# Substitutions in a minibinder against ErpA

The starting design is a 67-residue minibinder that lays its second strand and first helix against ErpA, an iron-sulfur cluster insertion protein from Alphaproteobacteria.

Target sequence: MEEIKGIRATKSAASKVVELMEAENSGEVMLRVSVAAGGCSGFEYSFALDDKETSQDIIFESNGIKLIIDEVSLDLLAGSEVDYVDDLAGASFRLKIPNATAACGCGISFSV

Starting design: GKHPRRKLYYAEAVLFDKNGNIKLRFAMEGKLSALNAYRAAYIIARRMARRRGLYFEIIDVYYEYVN

Here is the predicted structure of the unmutated complex.
């Protein structure tokens, strides 16, 4: 049973992460989710492949991949889901953030 | 001509208990300005402090060149 308080990934996002890991011939990597100030609505999220864990990081497993997120970012993003969307506008990782009070049309900004 | 270097701004916060023990220390990155970083750090630190029964303080605001 998955914890709702953490973060999770759709099968689409997990499959894309595996594809990227194999293309880079990287060992064990994780999908890092981060938050910074800025953007249209006051905060921005971002994604990166990362193989380094720090003492403030928390790791969640979802659909066969590891998601890594620092404690501060998790406070804002708990309960969110990472998806990989490939449509006519392009392909990208996105977050579905249940607690966001606003989202910008650019797709990576949110407020709380 | 000149090639201006870009800045990234940071605001550093601490969360601490009633005895002054630091429980969490972090820096919030802001791309736009020192105020951008400060306001984000303040929002997050206050939110976390309230949830955890802690105090907080913004202890530094600074920048670093990135290019």
């Amino acid at each position: 049973m998955e914890e709702i308080k953490g973060i999770r990934a759709t099968k689409s996002a997990a499959s894309k992460v595996v594809e990227l890991m194999e293309a880079e011939n990287s060992g064990e990597v994780m999908l890092r989710v981060s938050v910074a100030a800025g953007g249209c609505s006051g905060f921005e999220y971002s994604f990166a492949l990362d193989d380094k864990e720090t003492s403030q990081d928390i790791i969640f497993e979802s659909n066969g991949i590891k998601l890594i997120i620092d404690e501060v970012s998790l406070d804002l993003l708990a309960g969110s889901e990472v998806d990989y969307v490939d449509d006519l506008a392009g392909a990208s990782f996105r977050l579905k953030i249940p607690n966001a009070t606003a989202a910008c049309g650019c797709g990576i900004s949110f407020s709380v | 001509g000149k090639h201006p270097r870009r800045k990234l701004y940071y605001a550093e916060a601490v969360l601490f208990d009633k005895n002054g023990n630091i429980k969490l220390r972090f820096a919030m990155e802001g791309k736009l300005s020192a105020l951008n970083a400060y306001r984000a750090a303040y929002i997050i630190a206050r939110r976390m402090a309230r949830r955890r029964g802690l105090y907080f303080e913004i202890i530094d605001v600074y920048y670093e060149y990135v290019n």

The binder's strand pairs with the backbone of target A37. Its helix covers target F43, V72 and L76 and reaches the acidic target residues E71 and D75 with arginines.

All structures and outcomes here are computed, and none has been checked by experiment. Each mutant is compared with the template, the best design so far, from which it is made. Residues belong to the binder unless marked as the target's.

## L24->R, K31->E, N36->E

Strand residue L24 rests on target E71, loop residue K31 pairs with target E44, and helix residue N36 grazes target A37 and G38. Carrying these substitutions, the binder is predicted to bind worse than the template. No reliable pose emerges. E31 may repel target E44, though its effect is not isolated.

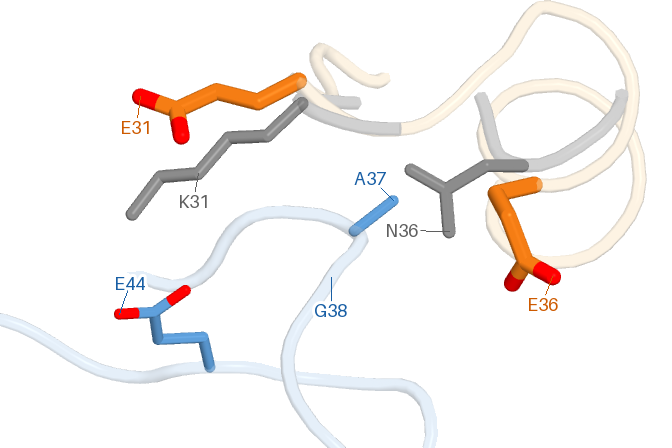
K31->E and N36->E near target A37, G38 and E44, with old side chains gray, new ones orange and target residues blue. Each close-up shows one of several predicted models, with close polar atoms joined by dashes; only those that persist from model to model count as bonds in the text.

## F26->Y, K31->D, R51->T

F26 on the strand covers target V72, while K31 and helix residue R51 form salt bridges with target E44 and D75. Relative to the template, this mutant is greatly impaired in predicted binding. Its placement is uncertain, plausibly because both charge pairs are removed.

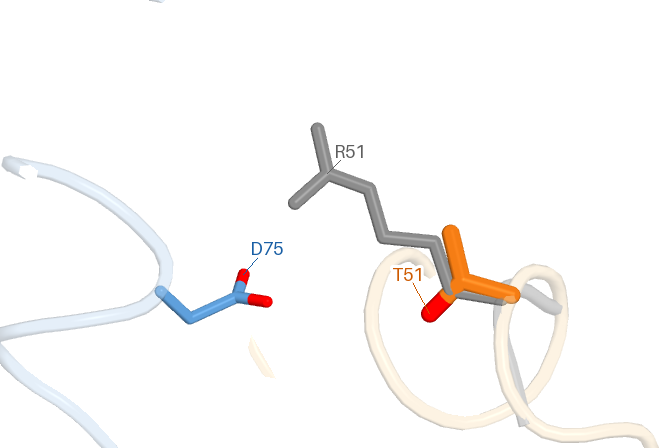
R51->T beside target D75, overlaid on the template's pose.

## A40->I

A40 on the helix nestles against target A37 and F43. The binder with A40->I is a far weaker predicted hit than the template. It finds no convincing pose, suggesting that a branched side chain is too bulky here.

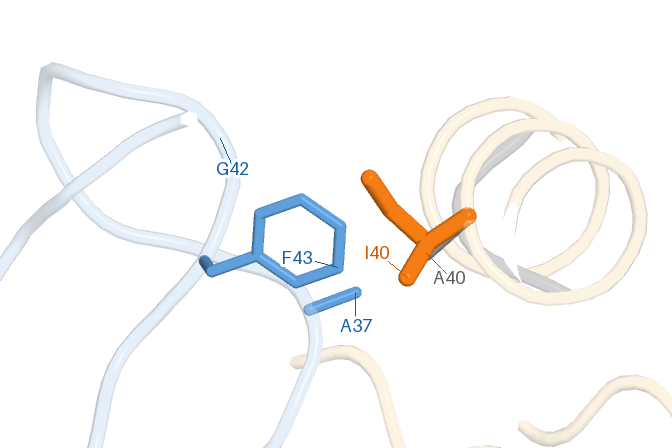
A40->I beside target A37, G42 and F43.

## E29->I, A37->Y, R51->A, R52->D

E29 makes the backbone pairing with target A37, which the binder's own A37 brushes from the helix. R51 and R52 pair with target D75 and E71. Computationally, the mutant binds very unfavorably compared with the template. Its contacts are unresolved, but trading arginines for alanine and an acid probably suits the acidic target helix poorly.

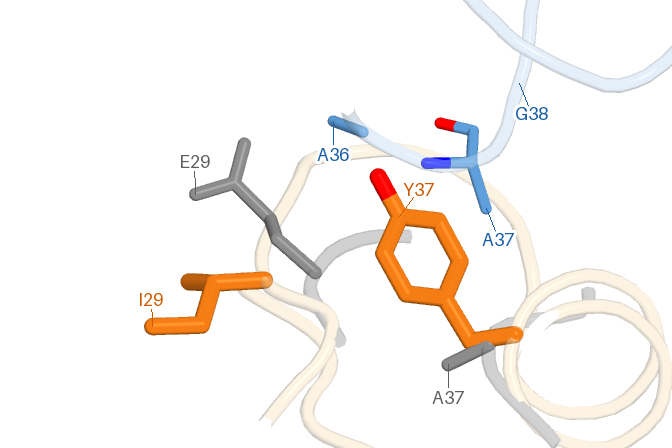
E29->I and A37->Y near target A36, A37 and G38, on the template's pose.

## E29->K, K31->H, R47->E, R52->S

E29 bonds to the backbone of target A37, while K31, R47 and R52 pair with target E44, D75 and E71. With these substitutions, the binder is expected to bind far worse than the template. No clear interface appears. Lost salt bridges and an acid facing target D75 are likely contributors.

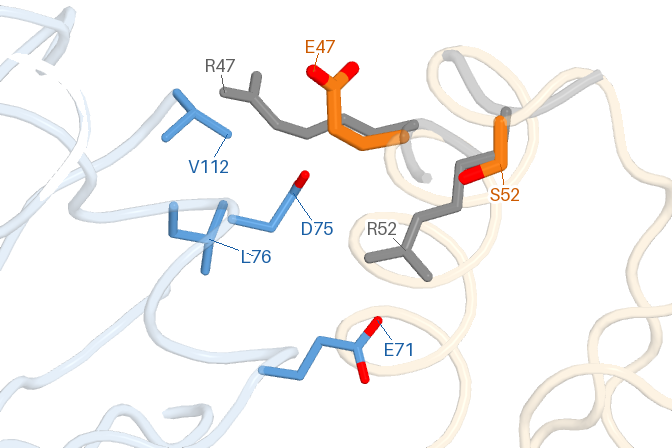
R47->E and R52->S near target E71, D75 and L76, on the template's pose.

## M48->D

M48 on the helix lies against target V72 and D75. Carrying M48->D, the binder is severely impaired in modelled binding relative to the template. It cannot be placed reliably. Aspartate presumably strips nonpolar cover from the valine and puts like charges together.

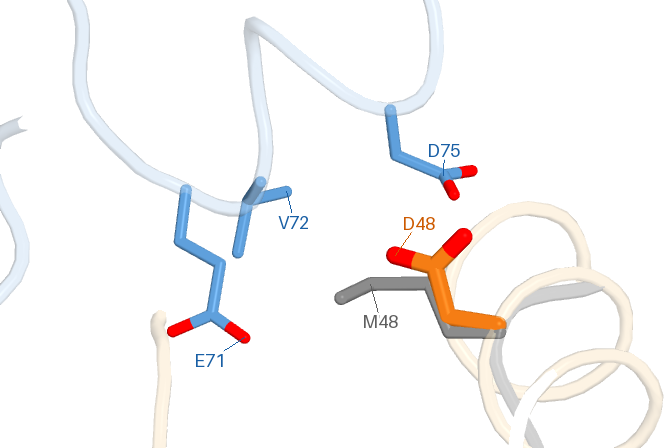
M48->D near target E71, V72 and D75, on the template's pose.

## L32->Y, N36->W, A40->P, R52->E

Loop residue L32 and N36 skim target G38, A40 meets target A37 and F43, and R52 pairs with target E71. This mutant is a much weaker computed hit than the template. Its pose is undetermined. Proline may distort the helix and E52 may repel target E71, but the effects cannot be separated.

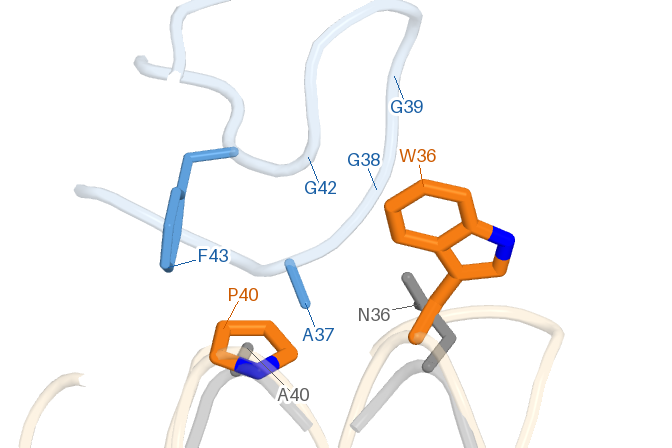
N36->W and A40->P near target A37, G38 and F43, on the template's pose.

## A40->E, I44->P, R47->L

A40 and I44 share target F43, I44 also touches target V72 and L76, and R47 holds target D75. In the computation, the mutant compares very unfavorably with the template. No dependable complex results, perhaps because proline disrupts the helix at the center of the nonpolar contact.

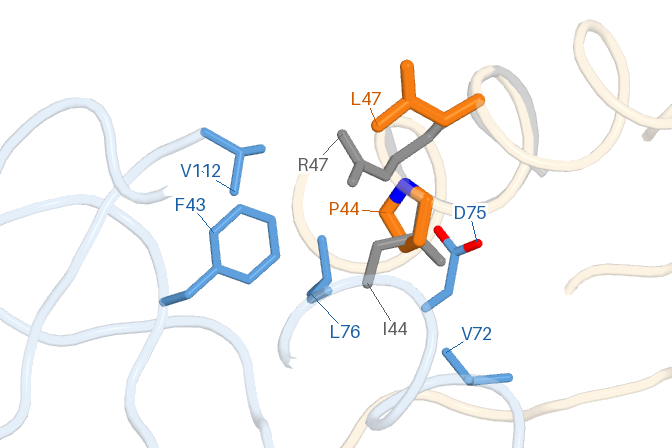
R47->L and I44->P near target F43, V72, D75 and L76, on the template's pose.

## A40->Y

The methyl group of A40 fits against target A37 and F43. Carrying A40->Y, the binder is predicted to bind far worse than the template. As with isoleucine, the pose is uncertain, which strengthens the inference that space is tight.

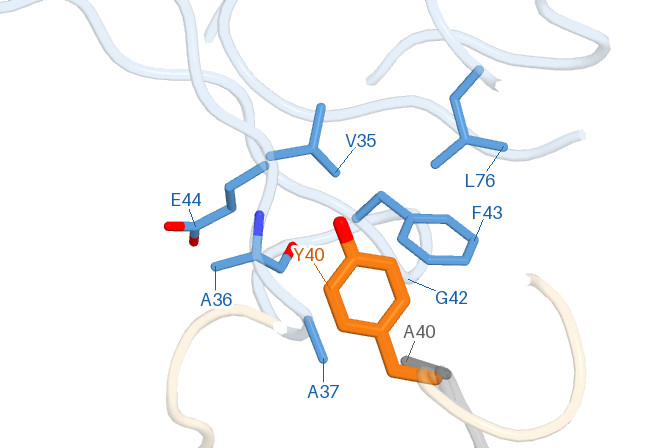
A40->Y near target A37, G42 and F43, on the template's pose.

## R25->M, F26->I, E29->K, R47->F

R25 and E29 bond through their backbones to target Q56 and A37, F26 touches target V72, and R47 holds target D75. Against the template, predicted binding is heavily impaired. No trustworthy contacts emerge. One possible cause is that phenylalanine cannot replace arginine's polar bonds.

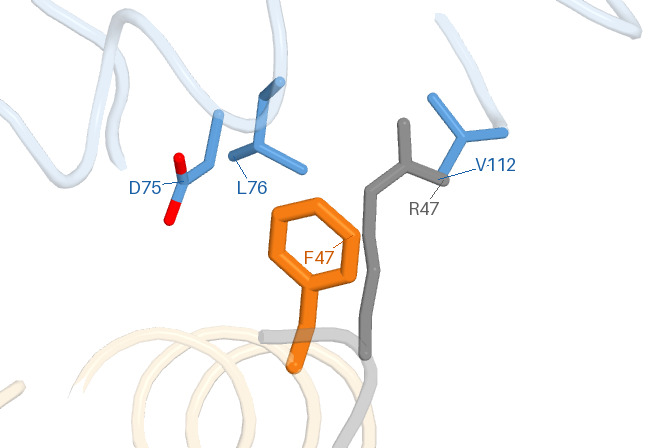
R47->F beside target D75, L76 and V112.

## F26->L, L32->A, A37->S, R47->K

F26 covers target V72, L32 brushes target G38, and A37 brushes target A37. R47 bonds to both the side chain and backbone of target D75. The mutant is a far weaker predicted hit than the template. It has no settled pose despite keeping its charge, so side-chain size and shape may matter too. The starting design remains the template.

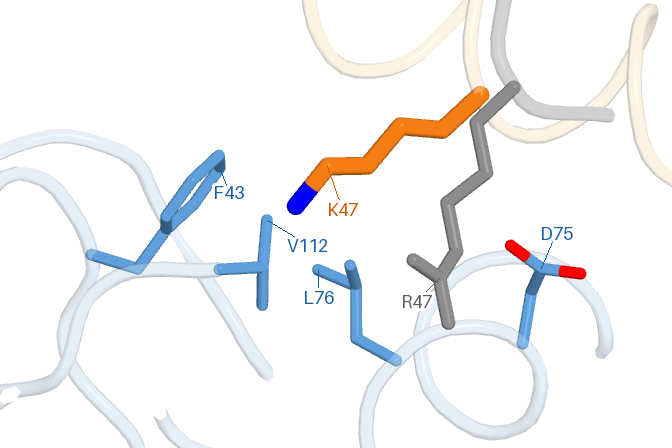
R47->K near target F43, D75 and L76, on the template's pose.

## G30->S

G30, at the end of the strand, only grazes target A37. Computationally, the binder carrying G30->S binds far more favorably than the template, and replaces it. Serine touches that residue just as lightly, and K31 loses its salt bridge with target E44, so the contacts do not explain the gain. Replacing flexible glycine may steady the strand.

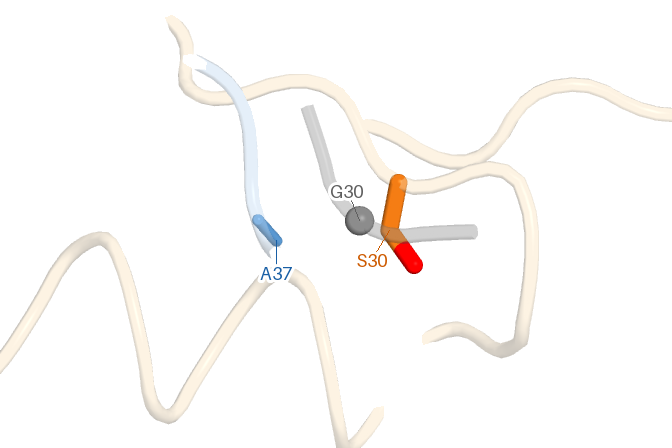
G30->S beside target A37.

## A40->M, I43->V, M48->K

Along the helix, A40 meets target A37, I43 meets target F43, and M48 meets target V72 and D75. With these substitutions, the binder is expected to bind much worse than the template. Its position is unresolved. Crowding at 40 and charge at 48 would both fit the earlier single substitutions.

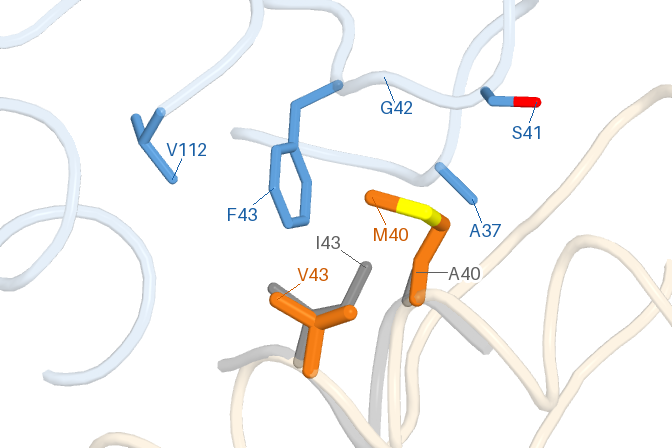
A40->M and I43->V near target A37, G42 and F43.

## F26->K, R47->I, R51->W, R52->Q

F26 sits on target V72, R47 and R51 pair with target D75, and R52 pairs with target E71. Relative to the template, the mutant is greatly impaired in computed binding. No credible pose forms, possibly because those target acids lose their partners.

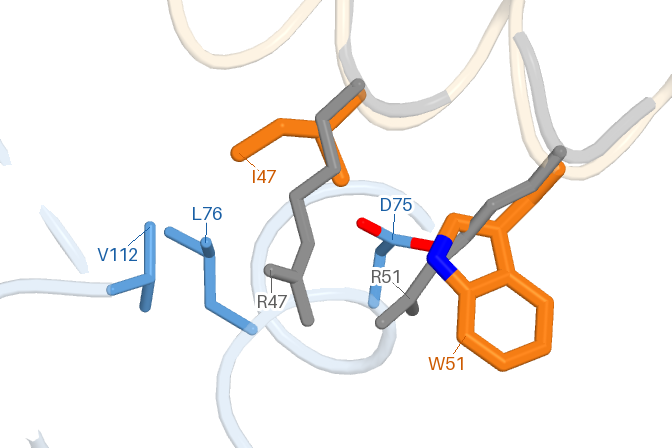
R47->I and R51->W near target D75, L76 and V112, on the template's pose.

## M28->I, R51->K, F56->H

M28 on the strand contacts target A36 and F43, and R51 pairs with target D75. F56, on the third strand, has no lasting target contact. This mutant is a stronger predicted hit than the template, and all its substitutions carry forward.

I28 lies against target A37, K51 keeps the salt bridge, H56 stays uninvolved, and I44 gains contact with target F43. Isoleucine's preference for strands may help, but no substitution can be credited alone.

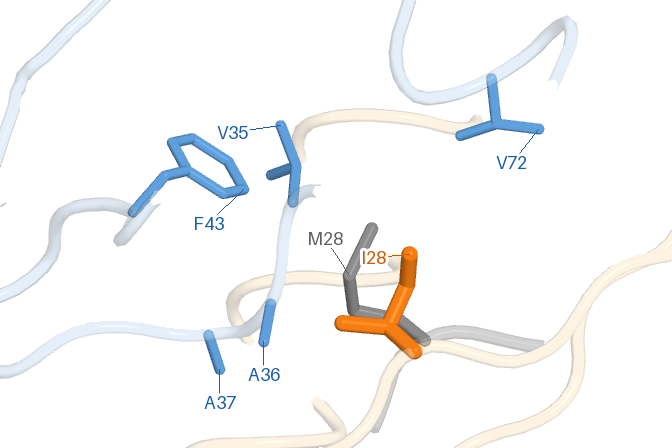
M28->I near target A36, A37 and F43.

## R5->L, F26->W, L32->Y, M48->L

Loop residue R5 has no stable target contact, and L32 skims target G38 and G39. F26 and M48 share target V72, with M48 also touching target D75. Computationally, this mutant binds favorably compared with the template and is kept.

Y32 lies across target G38, G39 and E44 and hydrogen-bonds to that glutamate. W26 and L48 preserve the earlier contacts, and L5 adds none. I28 shifts from target A37 to F43, and R47 adds packing against target D75. Tyrosine's new contacts are a plausible reason, though it is never tested alone and also appears in the much weaker mutant containing A40->P.

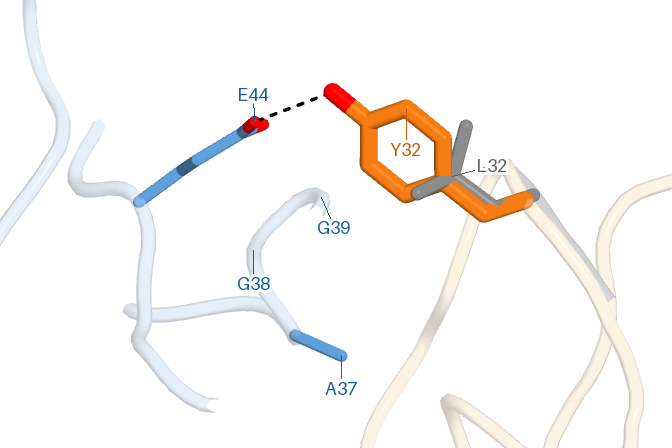
L32->Y near target A37, G38, G39 and E44.

## R5->L, F26->W, M28->I, G30->S, L32->Y, M48->L, R51->K and F56->H together

This last mutant is the best overall, with a confidently modelled interface and far better predicted binding than the start.

Final design: GKHPLRKLYYAEAVLFDKNGNIKLRWAIESKYSALNAYRAAYIIARRLARKRGLYHEIIDVYYEYVN

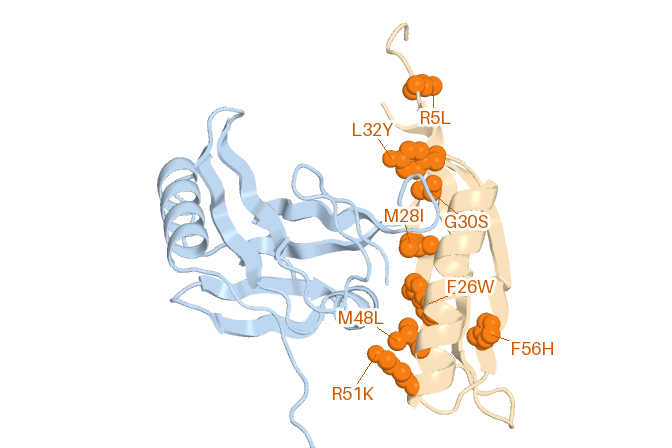
The final complex, with the target pale blue, the binder pale orange and substituted side chains as orange spheres.

The predictions favor a nonpolar center, with W26, I28, I43, I44 and L48 covering the patch formed by target F43, V72 and L76. Beside it they favor positive side chains: arginine at 47 and lysine or arginine at 51 for target D75, and arginine at 52 for target E71.

Backbone bonds from 25 and 29 anchor the strand, and serine is strongly preferred to glycine at 30. In the best model, Y32 hydrogen-bonds to target E44, and N36 to the backbone of target G38 and C40.

The predictions most clearly disfavor bulk in place of alanine at 40 and aspartate at 48. On the evidence of combined substitutions only, they also disfavor proline in the helix, removal of its positive charges, and acids facing the target's acids.